A methionine sits at the end of a helix, offering a flexible, oily side chain to any protein that comes near. Other methionines, several tyrosines and a scattering of charges surround it. This is the site on our target, a putative host cell surface-exposed lipoprotein from Bacillaceae that contains an Ltp-like HTH region domain.

The target's sequence: MWGKTELKIGQIGKVTILSNTNLVKIASNGSLTTVRTLKKGEEYRVYSYKSNHGGLYGVGGGSFVQKNTKVKYETPSKAKLALLKAQSVPREYTAALKTAELYSDMMHMSKAGIYDQLVSEYGEKFPPAAAQYAINNLKVDWKQNALKSAQSYAELMNMSDADIYEQLTSEYGEKFTEAEAQYAIDHL

The binder, a 123-residue nanobody, starts as: QVQLQESGGGLVQAGGSLRLTCALSERVSDNFFLGWFRQPPGKEREFVASLFVAIGRTHYTDSVKGRFTISRDNAENTLYLQMNSLKTEDTAVYYCAAGKGYAITYEGNVNYWGQGTQVTVSS

The two are predicted to dock like this:
Amino acid sequence: MWGKTELKIGQIGKVTILSNTNLVKIASNGSLTTVRTLKKGEEYRVYSYKSNHGGLYGVGGGSFVQKNTKVKYETPSKAKLALLKAQSVPREYTAALKTAELYSDMMHMSKAGIYDQLVSEYGEKFPPAAAQYAINNLKVDWKQNALKSAQSYAELMNMSDADIYEQLTSEYGEKFTEAEAQYAIDHL
Amino acid sequence: QVQLQESGGGLVQAGGSLRLTCALSERVSDNFFLGWFRQPPGKEREFVASLFVAIGRTHYTDSVKGRFTISRDNAENTLYLQMNSLKTEDTAVYYCAAGKGYAITYEGNVNYWGQGTQVTVSS
């Protein structure tokens, strides 16, 4: 909810009428024609903005409210806009992203390894599209994950640097990139 | 090297319960998975259950979901598999497993295997 009305998909703001002004349409020749008078205290959802005629707030149906001192324009908070954007994403995609964040942050897995875990029938069973969305939206320092994985192999398994590099990069191991694995070896 | 030793297998009647125990010789990092696999008579080894302790996630093969529970006792370096409502199809050699990363999807990512314990479910 935002003010007196529910925030709707496609809404970029709202305009409140501070003193009587006109609802207008843009005629074929570019001039403004009055549809009706808007009264003080009325609120309208804004879906678009045009810079013509000093600013026009699109309120639907091809109608506009002119930007001037007779109106107050407000935008939703960044938090409300993020909530609306999140509502347009399928729930399973959001769940895949949150799950990927756990595997990255707590298990220090590679990007490719997380994808495999998300789609596996013996793992999370997300659709590939949801897993791809998760991978595309992760914000992870993959080199740091590689380093933490290498430290585990070195400390707990007493592996040589060469063996750690192979385990980090192998398609049957961690599946880090060579650059990520090399970074990890260099910083052990 | 981490060594794993299973115990708690045996003969049980269908509908019964068993708890398998896997003793680990050393504490493994929280970023390891722990798991159970099984090899039924004349079949290849198959995934049963996994535990990703650091993130609080468990996964089960469909045939055991709701009947088996994987858990661990961190203080004792011990992994458990509680098997309830056992069926004759659960007859197998059960193996404890540990690995780094995402080995629950591919047996080849398992770094450590136990020697196995026999579970036999009679009708």
């Amino acid at each position: 909810m935002w003010g007196k009305t529910e925030l709707k998909i496609g809404q970029i703001g709202k305009v409140t009428i501070l003193s009587n002004t006109n609802l207008v349409k843009i005629a074929s020749n570019g001039s403004l024609t009055t549809v009706r008078t808007l009264k003080k205290g009325e609120e309208y959802r804004v879906y678009s903005y045009k810079s013509n005629h000093g600013g026009l707030y699109g309120v639907g149906g091809g109608s506009f409210v002119q930007k001037n001192t007779k109106v107050k324009y407000e935008t939703p908070s960044k938090a409300k806009l993020a909530l609306l954007k999140a509502q347009s994403v399928p729930r399973e995609y959001t769940a895949a992203l949150k799950t990927a964040e756990l595997y990255s942050d707590m298990m220090h897995m590679s990007k490719a390894g997380i994808y495999d875990q998300l789609v596996s029938e013996y793992g999370e069973k997300f659709p590939p599209a949801a897993a791809q969305y998760a991978i595309n939206n992760l914000k992870v320092d993959w080199k740091q994950n590689a380093l933490k994985s290498a430290q585990s192999y070195a400390e707990l398994m007493n592996m040589s640097d060469a063996d750690i590099y192979e385990q980090l990069t192998s398609e049957y191991g961690e599946k880090f990139t060579e650059a990520e694995a090399q970074y990890a070896i260099d910083h052990l | 090297q981490v060594q794993l030793q299973e115990s708690g297998g045996g003969l049980v009647q269908a509908g019964g319960s068993l708890r398998l125990t896997c003793a680990l010789s050393e504490r493994v990092s929280d970023n390891f998975f722990l798991g159970w696999f099984r090899q039924p008579p004349g079949k290849e080894r198959e995934f049963v259950a996994s535990l990703f302790v650091a993130i609080g996630r468990t996964h089960y093969t469909d045939s055991v979901k709701g009947r088996f529970t994987i858990s661990r006792d961190n203080a004792e370096n011990t992994l458990y598999l509680q098997m309830n409502s056992l069926k004759t199809e659960d007859t197998a050699v059960y193996y404890c497993a540990a690995g780094k990363g995402y080995a629950i999807t591919y047996e080849g990512n398992v770094n450590y295997w136990g020697q196995g314990t026999q579970v036999t479910v009679s009708s």

Every structure and outcome here is computed, and nothing has been measured in a lab. Residues are numbered sequentially along each chain, without an antibody scheme. Edits are always to the binder, and each mutant is built on the running best and compared with it. At first that is the starting design, which cannot be placed on the target with confidence.

A54M lengthens a small side chain in the CDR2 loop that has no reliable contacts so far. Would the complex be more or less stable?

Prediction: Less stable. Neither version settles into a trustworthy pose, so the result is uncertain and contacts cannot explain it.

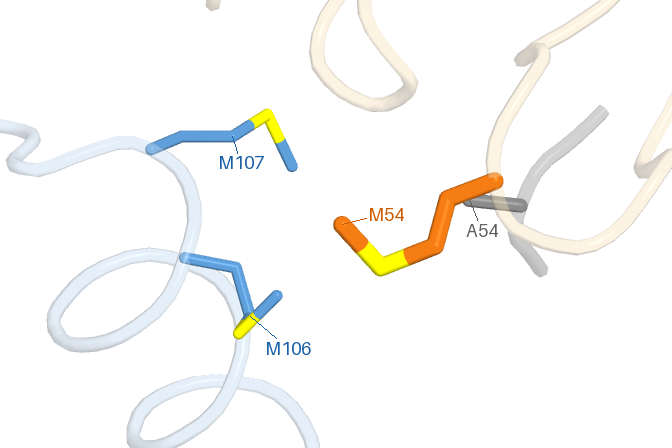
A54M near target M106 and M107, with the old binder laid onto the new pose, the old side chain in gray, the new one in orange and target residues in blue. Throughout, dashed lines are the polar contacts of just the one model drawn; the text counts only contacts that most of the models share.

Y112F removes the hydroxyl from a CDR3 tyrosine, also without a known partner. Does it reduce affinity for the target?

Prediction: No, computed affinity increases. A credible pose appears, with F112 against target M157. A wholly nonpolar ring probably suits that methionine better. This mutant becomes the running best.

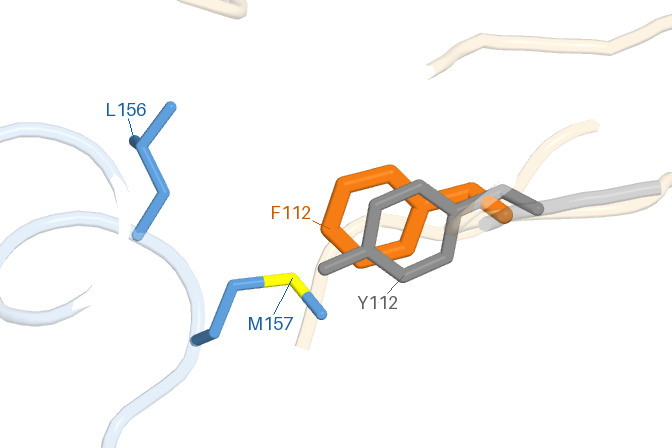
Y112F beside target L156 and M157.

In CDR1, N31 rests on target M107 and hydrogen-bonds to target S152, while F112 lies on target M157. True or false: N31D/F112L would boost affinity?

Prediction: True, modelled affinity goes up, and both edits are kept. D31 retains the old contacts and now touches and hydrogen-bonds to target H108, while L112 stays on target M157. Elsewhere, binder H59 meets target E124 and binder Y102 leaves target E174. This mutant alone cannot tell us which edit helps.

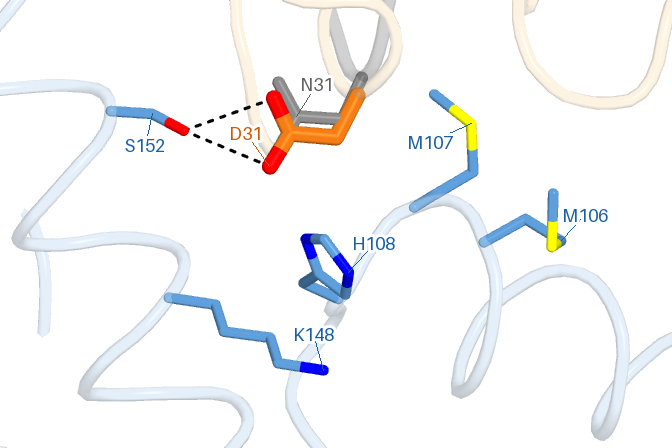
N31D among target M106, M107, H108, K148 and S152.

Binder F33 only grazes target M107, and G101 in CDR3 brushes target M109 and E174. Would F33Y/G101F be a stronger or a weaker candidate?

Prediction: Much weaker, it seems, and the pose becomes unreliable. A ring may not fit where the glycine sits, although the new hydroxyl in CDR1 could also be responsible.

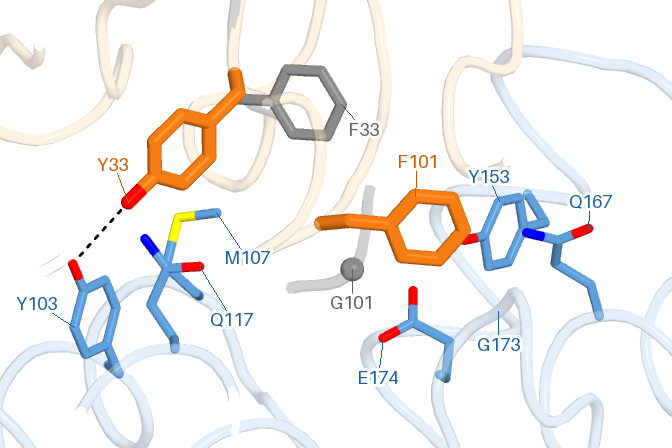
G101F and F33Y with target Y103, M107, Q117, Y153, Q167, G173 and E174.

D31 lies against target M107 and H108 and hydrogen-bonds to target H108 and S152. If D31N restored the neutral amide, would the complex be more or less stable?

Prediction: About equally stable. N31 keeps the hydrogen bonds and the contact with target M107, so the charge seems dispensable. That points to F112L as the likelier source of the earlier gain. The running best keeps D31.

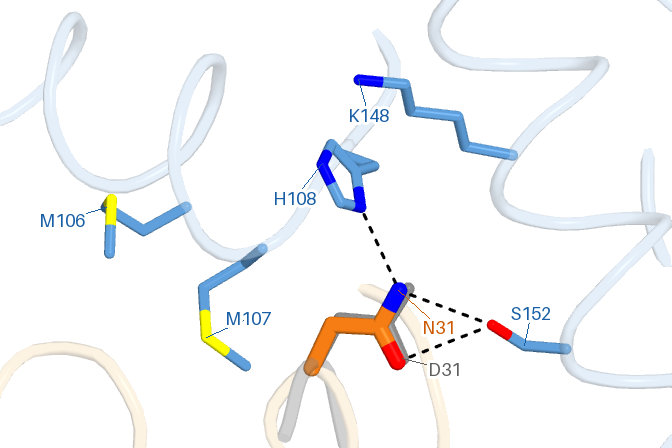
D31N with target M106, M107, H108, K148 and S152.

D31N/T105S/Y106D combines that reversal with edits in CDR3, where T105 touches target Y122 and Y106 leans on target Y172. Does the combination reduce affinity?

Prediction: No, expected affinity holds steady. N31 behaves as before, and S105 still reaches target Y122. D106 finds no lasting partner, and binder Y102 loses its hydrogen bond to the backbone of target E171. Those lost contacts may be worth little, unless another edit compensates. None of these edits is kept.

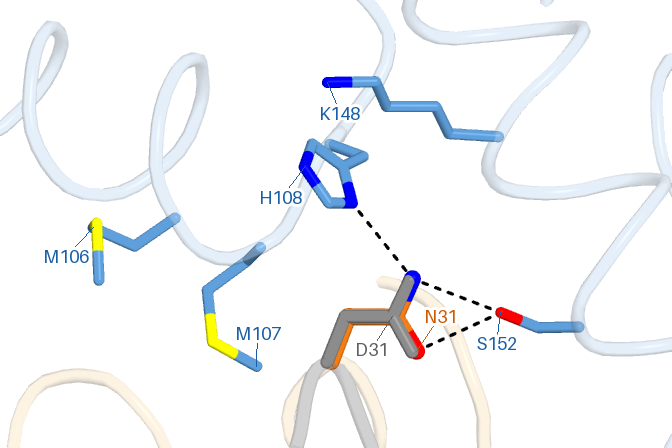
The D31N edit of this mutant, near target M106, M107, H108, K148 and S152.

D31W puts the largest side chain in place of the aspartate that meets target M107, H108 and S152. True or false: it would boost affinity?

Prediction: False; computed affinity falls sharply, and no dependable pose remains. Aspartate and asparagine both fit here, which suggests a space for a short, polar group that tryptophan overfills.

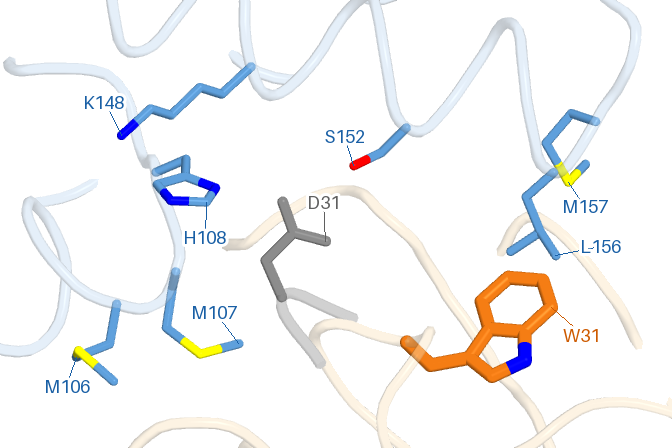
D31W laid onto the earlier design's pose, with target M106, M107, H108, K148, S152, L156 and M157.

In CDR3, A103 uses its backbone to hydrogen-bond to target Q117. Would A103P make a stronger or a weaker candidate?

Prediction: Far weaker, it seems, with no clear placement on the target. Proline has no backbone NH to donate and restricts how the chain bends, and either property could break that bond.

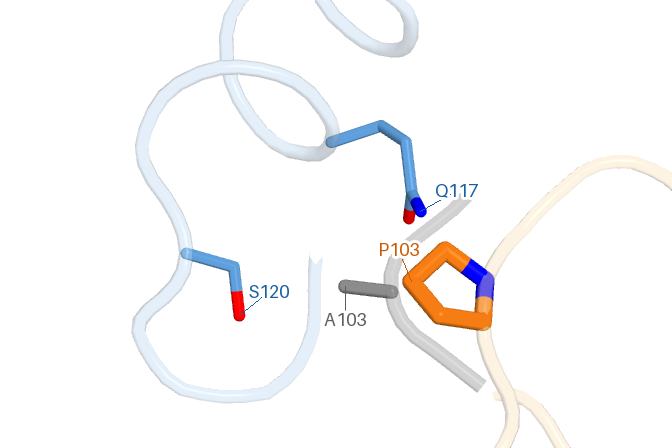
A103P next to target Q117 and S120.

Binder F32 sits on target L156, G101 skims target M109 and E174, and N111 rests on target M157. With F32L/G101K/N111F, would the complex be more or less stable?

Prediction: Much less stable, and the pose is again uncertain. As in F33Y/G101F, a large residue replaces G101, so crowding there is a reasonable suspicion. Neither mutant isolates it.

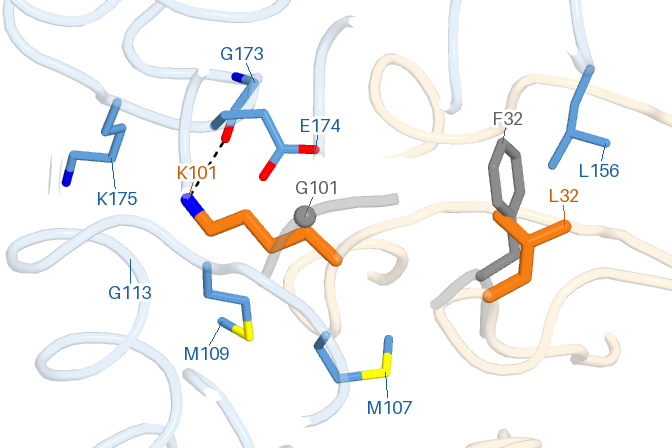
G101K and F32L with target M107, M109, G113, L156, G173, E174 and K175.

Y102 in CDR3 spreads across target G113, D116, G173 and K175 and hydrogen-bonds to the backbone of target E171. Does removing its side chain with Y102G reduce affinity?

Prediction: No, modelled affinity rises greatly, giving a new running best. G102 makes only glancing contact with target M109, G113, Q117 and G173, but binder A103 now presses on target D116 and binder H59 on target Y122. For all its contacts, the tyrosine may have been propping the surfaces apart. Glycine could also let the loop adopt a more comfortable shape.

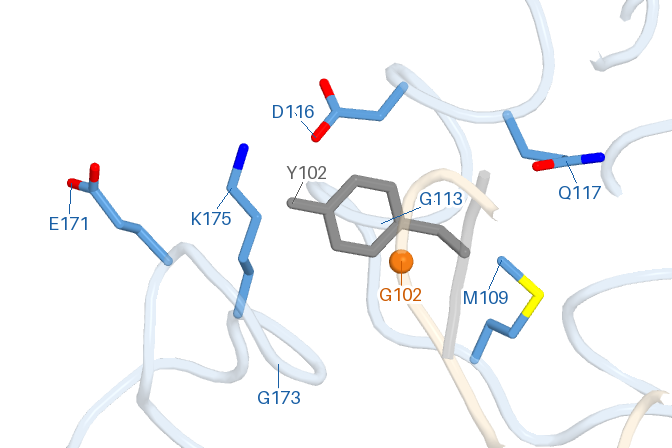
Y102G among target M109, G113, D116, Q117, E171, G173 and K175.

The ring of F32 in CDR1 now lies against target Y153 and L156. True or false: F32I would boost affinity?

Prediction: False; expected affinity goes down. I32 loses those partners and only just reaches target M107. Being hydrophobic is apparently not enough, as the shorter, branched side chain misses the patch that the ring covers.

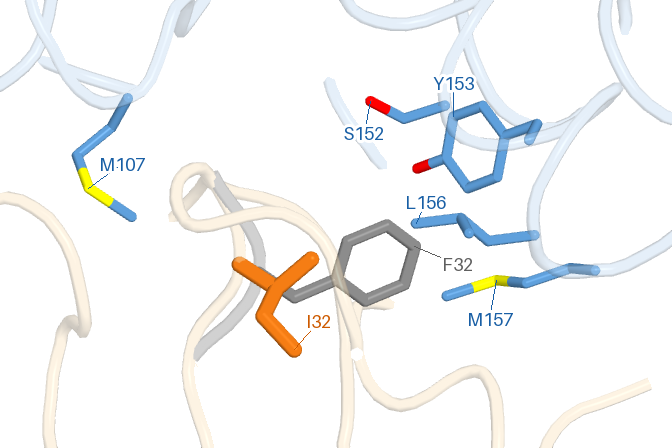
F32I with target M107, S152, Y153, L156 and M157.

T105S, now on its own, trims a methyl group from a CDR3 residue touching target Y122. Is this a stronger or a weaker candidate?

Prediction: Neither; it seems equivalent. Serine makes the same contact, so the methyl probably adds little. T105 stays.

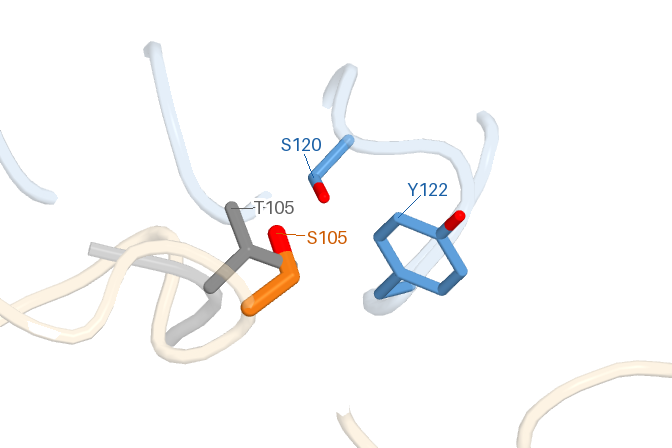
T105S beside target S120 and Y122.

By now, Y106 in CDR3 only brushes target D116, E171 and Y172. If Y106P went in, would the complex be more or less stable?

Prediction: More stable, and the edit is carried forward. P106 has no persistent target contact. Binder R57 gains contact with target E124, while binder T61 and T105 leave target Y122 and binder N109 leaves target G173. These shifts do not clearly explain the gain, though proline may stiffen the loop in a useful shape.

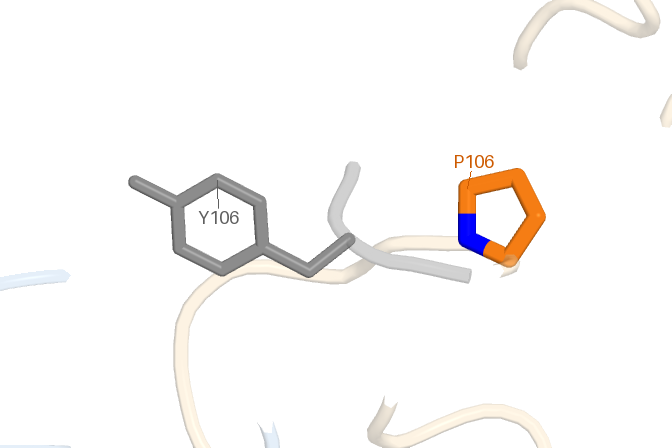
Y106P with the old binder laid onto the new pose and no target residue close enough to draw.

K100 in CDR3 runs along target S149, S152, Y153 and E174. It hydrogen-bonds to target S149 and the backbone of target M107, and forms a salt bridge with target E174. Does K100V reduce affinity?

Prediction: Yes, computed affinity drops steeply. V100 still touches target S149, S152 and Y153, and its backbone bonds to that tyrosine, but the lysine's polar links are gone. New contacts from binder A103 and I104 to target Q117, and from P106 to target Y122, do not make up the loss. The charged tip is probably what matters.

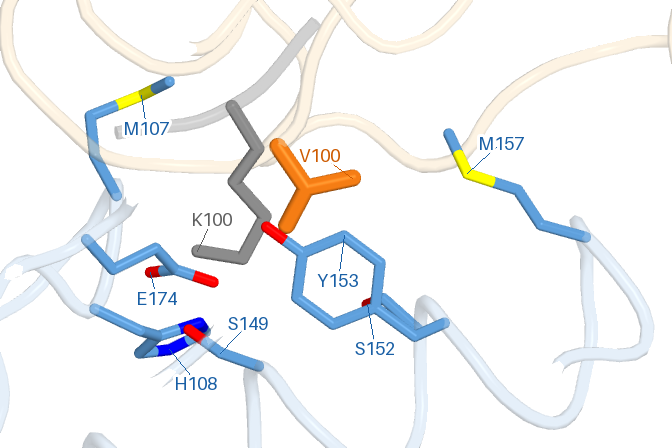
K100V among target M107, H108, S149, S152, Y153, M157 and E174.

R57H/K100Y replaces that same lysine along with a CDR2 arginine, which hydrogen-bonds to target T99 and pairs with the charge of target E124. True or false: these edits would boost affinity?

Prediction: False; modelled affinity is far lower. H57 hydrogen-bonds to target E124 and Y100 lies on target S152 and Y153, but neither forms a salt bridge. The rest of CDR3 gains the same contacts as with K100V. Losing the lysine could account for the whole drop, so the cost of R57H is unknown.

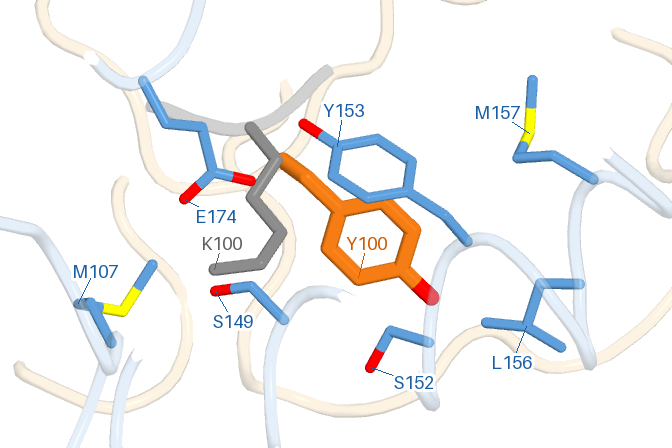
K100Y with target M107, S149, S152, Y153, L156, M157 and E174.

R27 in CDR1 is only just within reach of target L156. Would R27V be a stronger or a weaker candidate?

Prediction: Neither, it seems. Valine touches that leucine just as lightly, suggesting a position too peripheral to matter much. R27 stays.

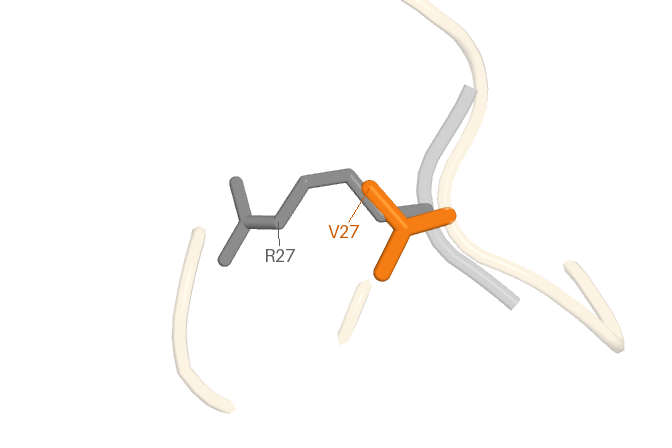
R27V, with no target residue near enough to draw.

Binder S29 grazes target S152, E155 and L156, F52 sits against target Y103, M107 and Q117, and N111 touches target M157. With S29P/F52Y/N111F, an edit in each CDR, would the complex be more or less stable?

Prediction: More stable, and this becomes the running best. P29 settles onto target S152 and L156. Y52 keeps the old ring's partners, adds target M109 and hydrogen-bonds to target Q117. F111 spans target Y153, M157 and Q167. Binder V2 and V28 also close in on target L156, and the backbone of A103 regains its bond to target Q117.

Fuller coverage of the nonpolar surface is a plausible reason, but no single edit can take the credit. N111F is at least tolerated here, which makes it a less likely culprit in F32L/G101K/N111F.

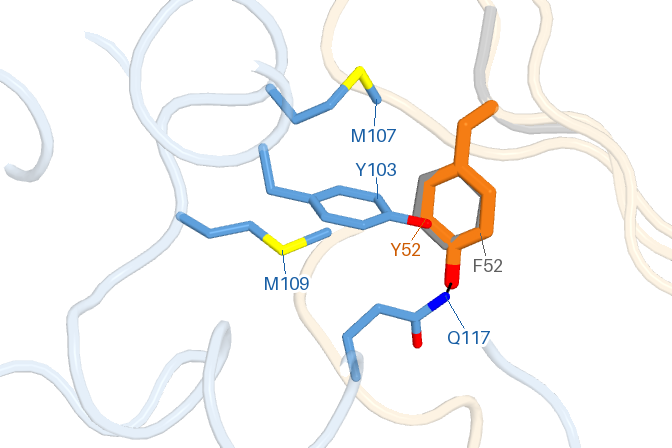
F52Y with target Y103, M107, M109 and Q117.

G101A adds just a methyl group to the CDR3 glycine that skims target M109 and E174. Does it reduce affinity?

Prediction: Yes, expected affinity decreases. A101 presses on target E174, but binder H59 leaves target Y122 and A103 loses its backbone bond to target Q117. Even a methyl seems to displace the loop, in line with the larger losses in mutants carrying phenylalanine or lysine here.

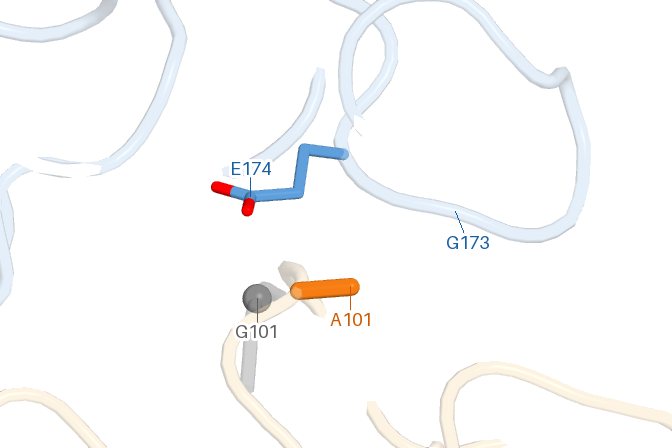
G101A beside target G173 and E174.

The best design overall carries S29P/N31D/F52Y/Y102G/Y106P/N111F/Y112L. It is predicted to bind far better than the starting nanobody, and its interface is modelled with confidence.

Its sequence: QVQLQESGGGLVQAGGSLRLTCALSERVPDDFFLGWFRQPPGKEREFVASLYVAIGRTHYTDSVKGRFTISRDNAENTLYLQMNSLKTEDTAVYYCAAGKGGAITPEGNVFLWGQGTQVTVSS

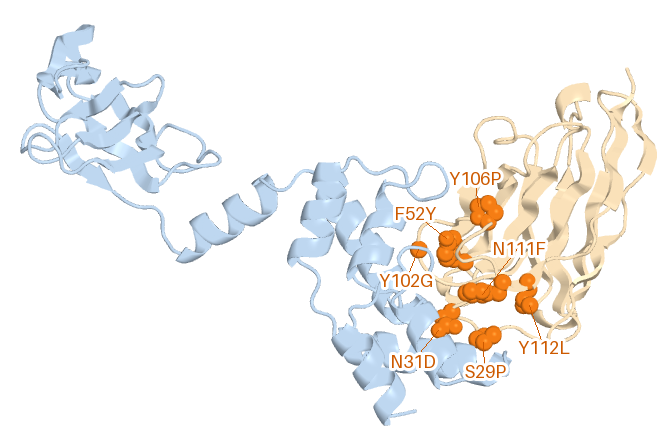
The whole final complex, with the target in pale blue, the binder in pale orange and side chains that differ from the start as orange spheres.

So what does this target want? The predictions favor nonpolar cover for its oily patches. Binder Y52, A54 and I55 cover the area around target Y103, M106 and M107. Binder V2, V28, P29 and F32 gather on target L156, and F111 lies across target Y153 and M157. Position 32 does better with a ring than with isoleucine, and position 112 with leucine or phenylalanine than with tyrosine.

Around those patches, they favor well-placed polar groups. The clearest is binder K100, reaching target S149 and E174. A short aspartate or asparagine at binder position 31 suits target H108 and S152, while Y52 and the backbone of A103 bond to target Q117. Binder R57 and H59 meet target E124, and binder D62 pairs with target K125, though none of these last residues is tested alone.

In CDR3, the predictions favor glycine at 101 and 102, apparently for a close fit, and proline at 106. They argue against a side chain at 101, proline at 103, tryptophan at 31, and trading the lysine at 100 for an uncharged residue such as valine or tyrosine.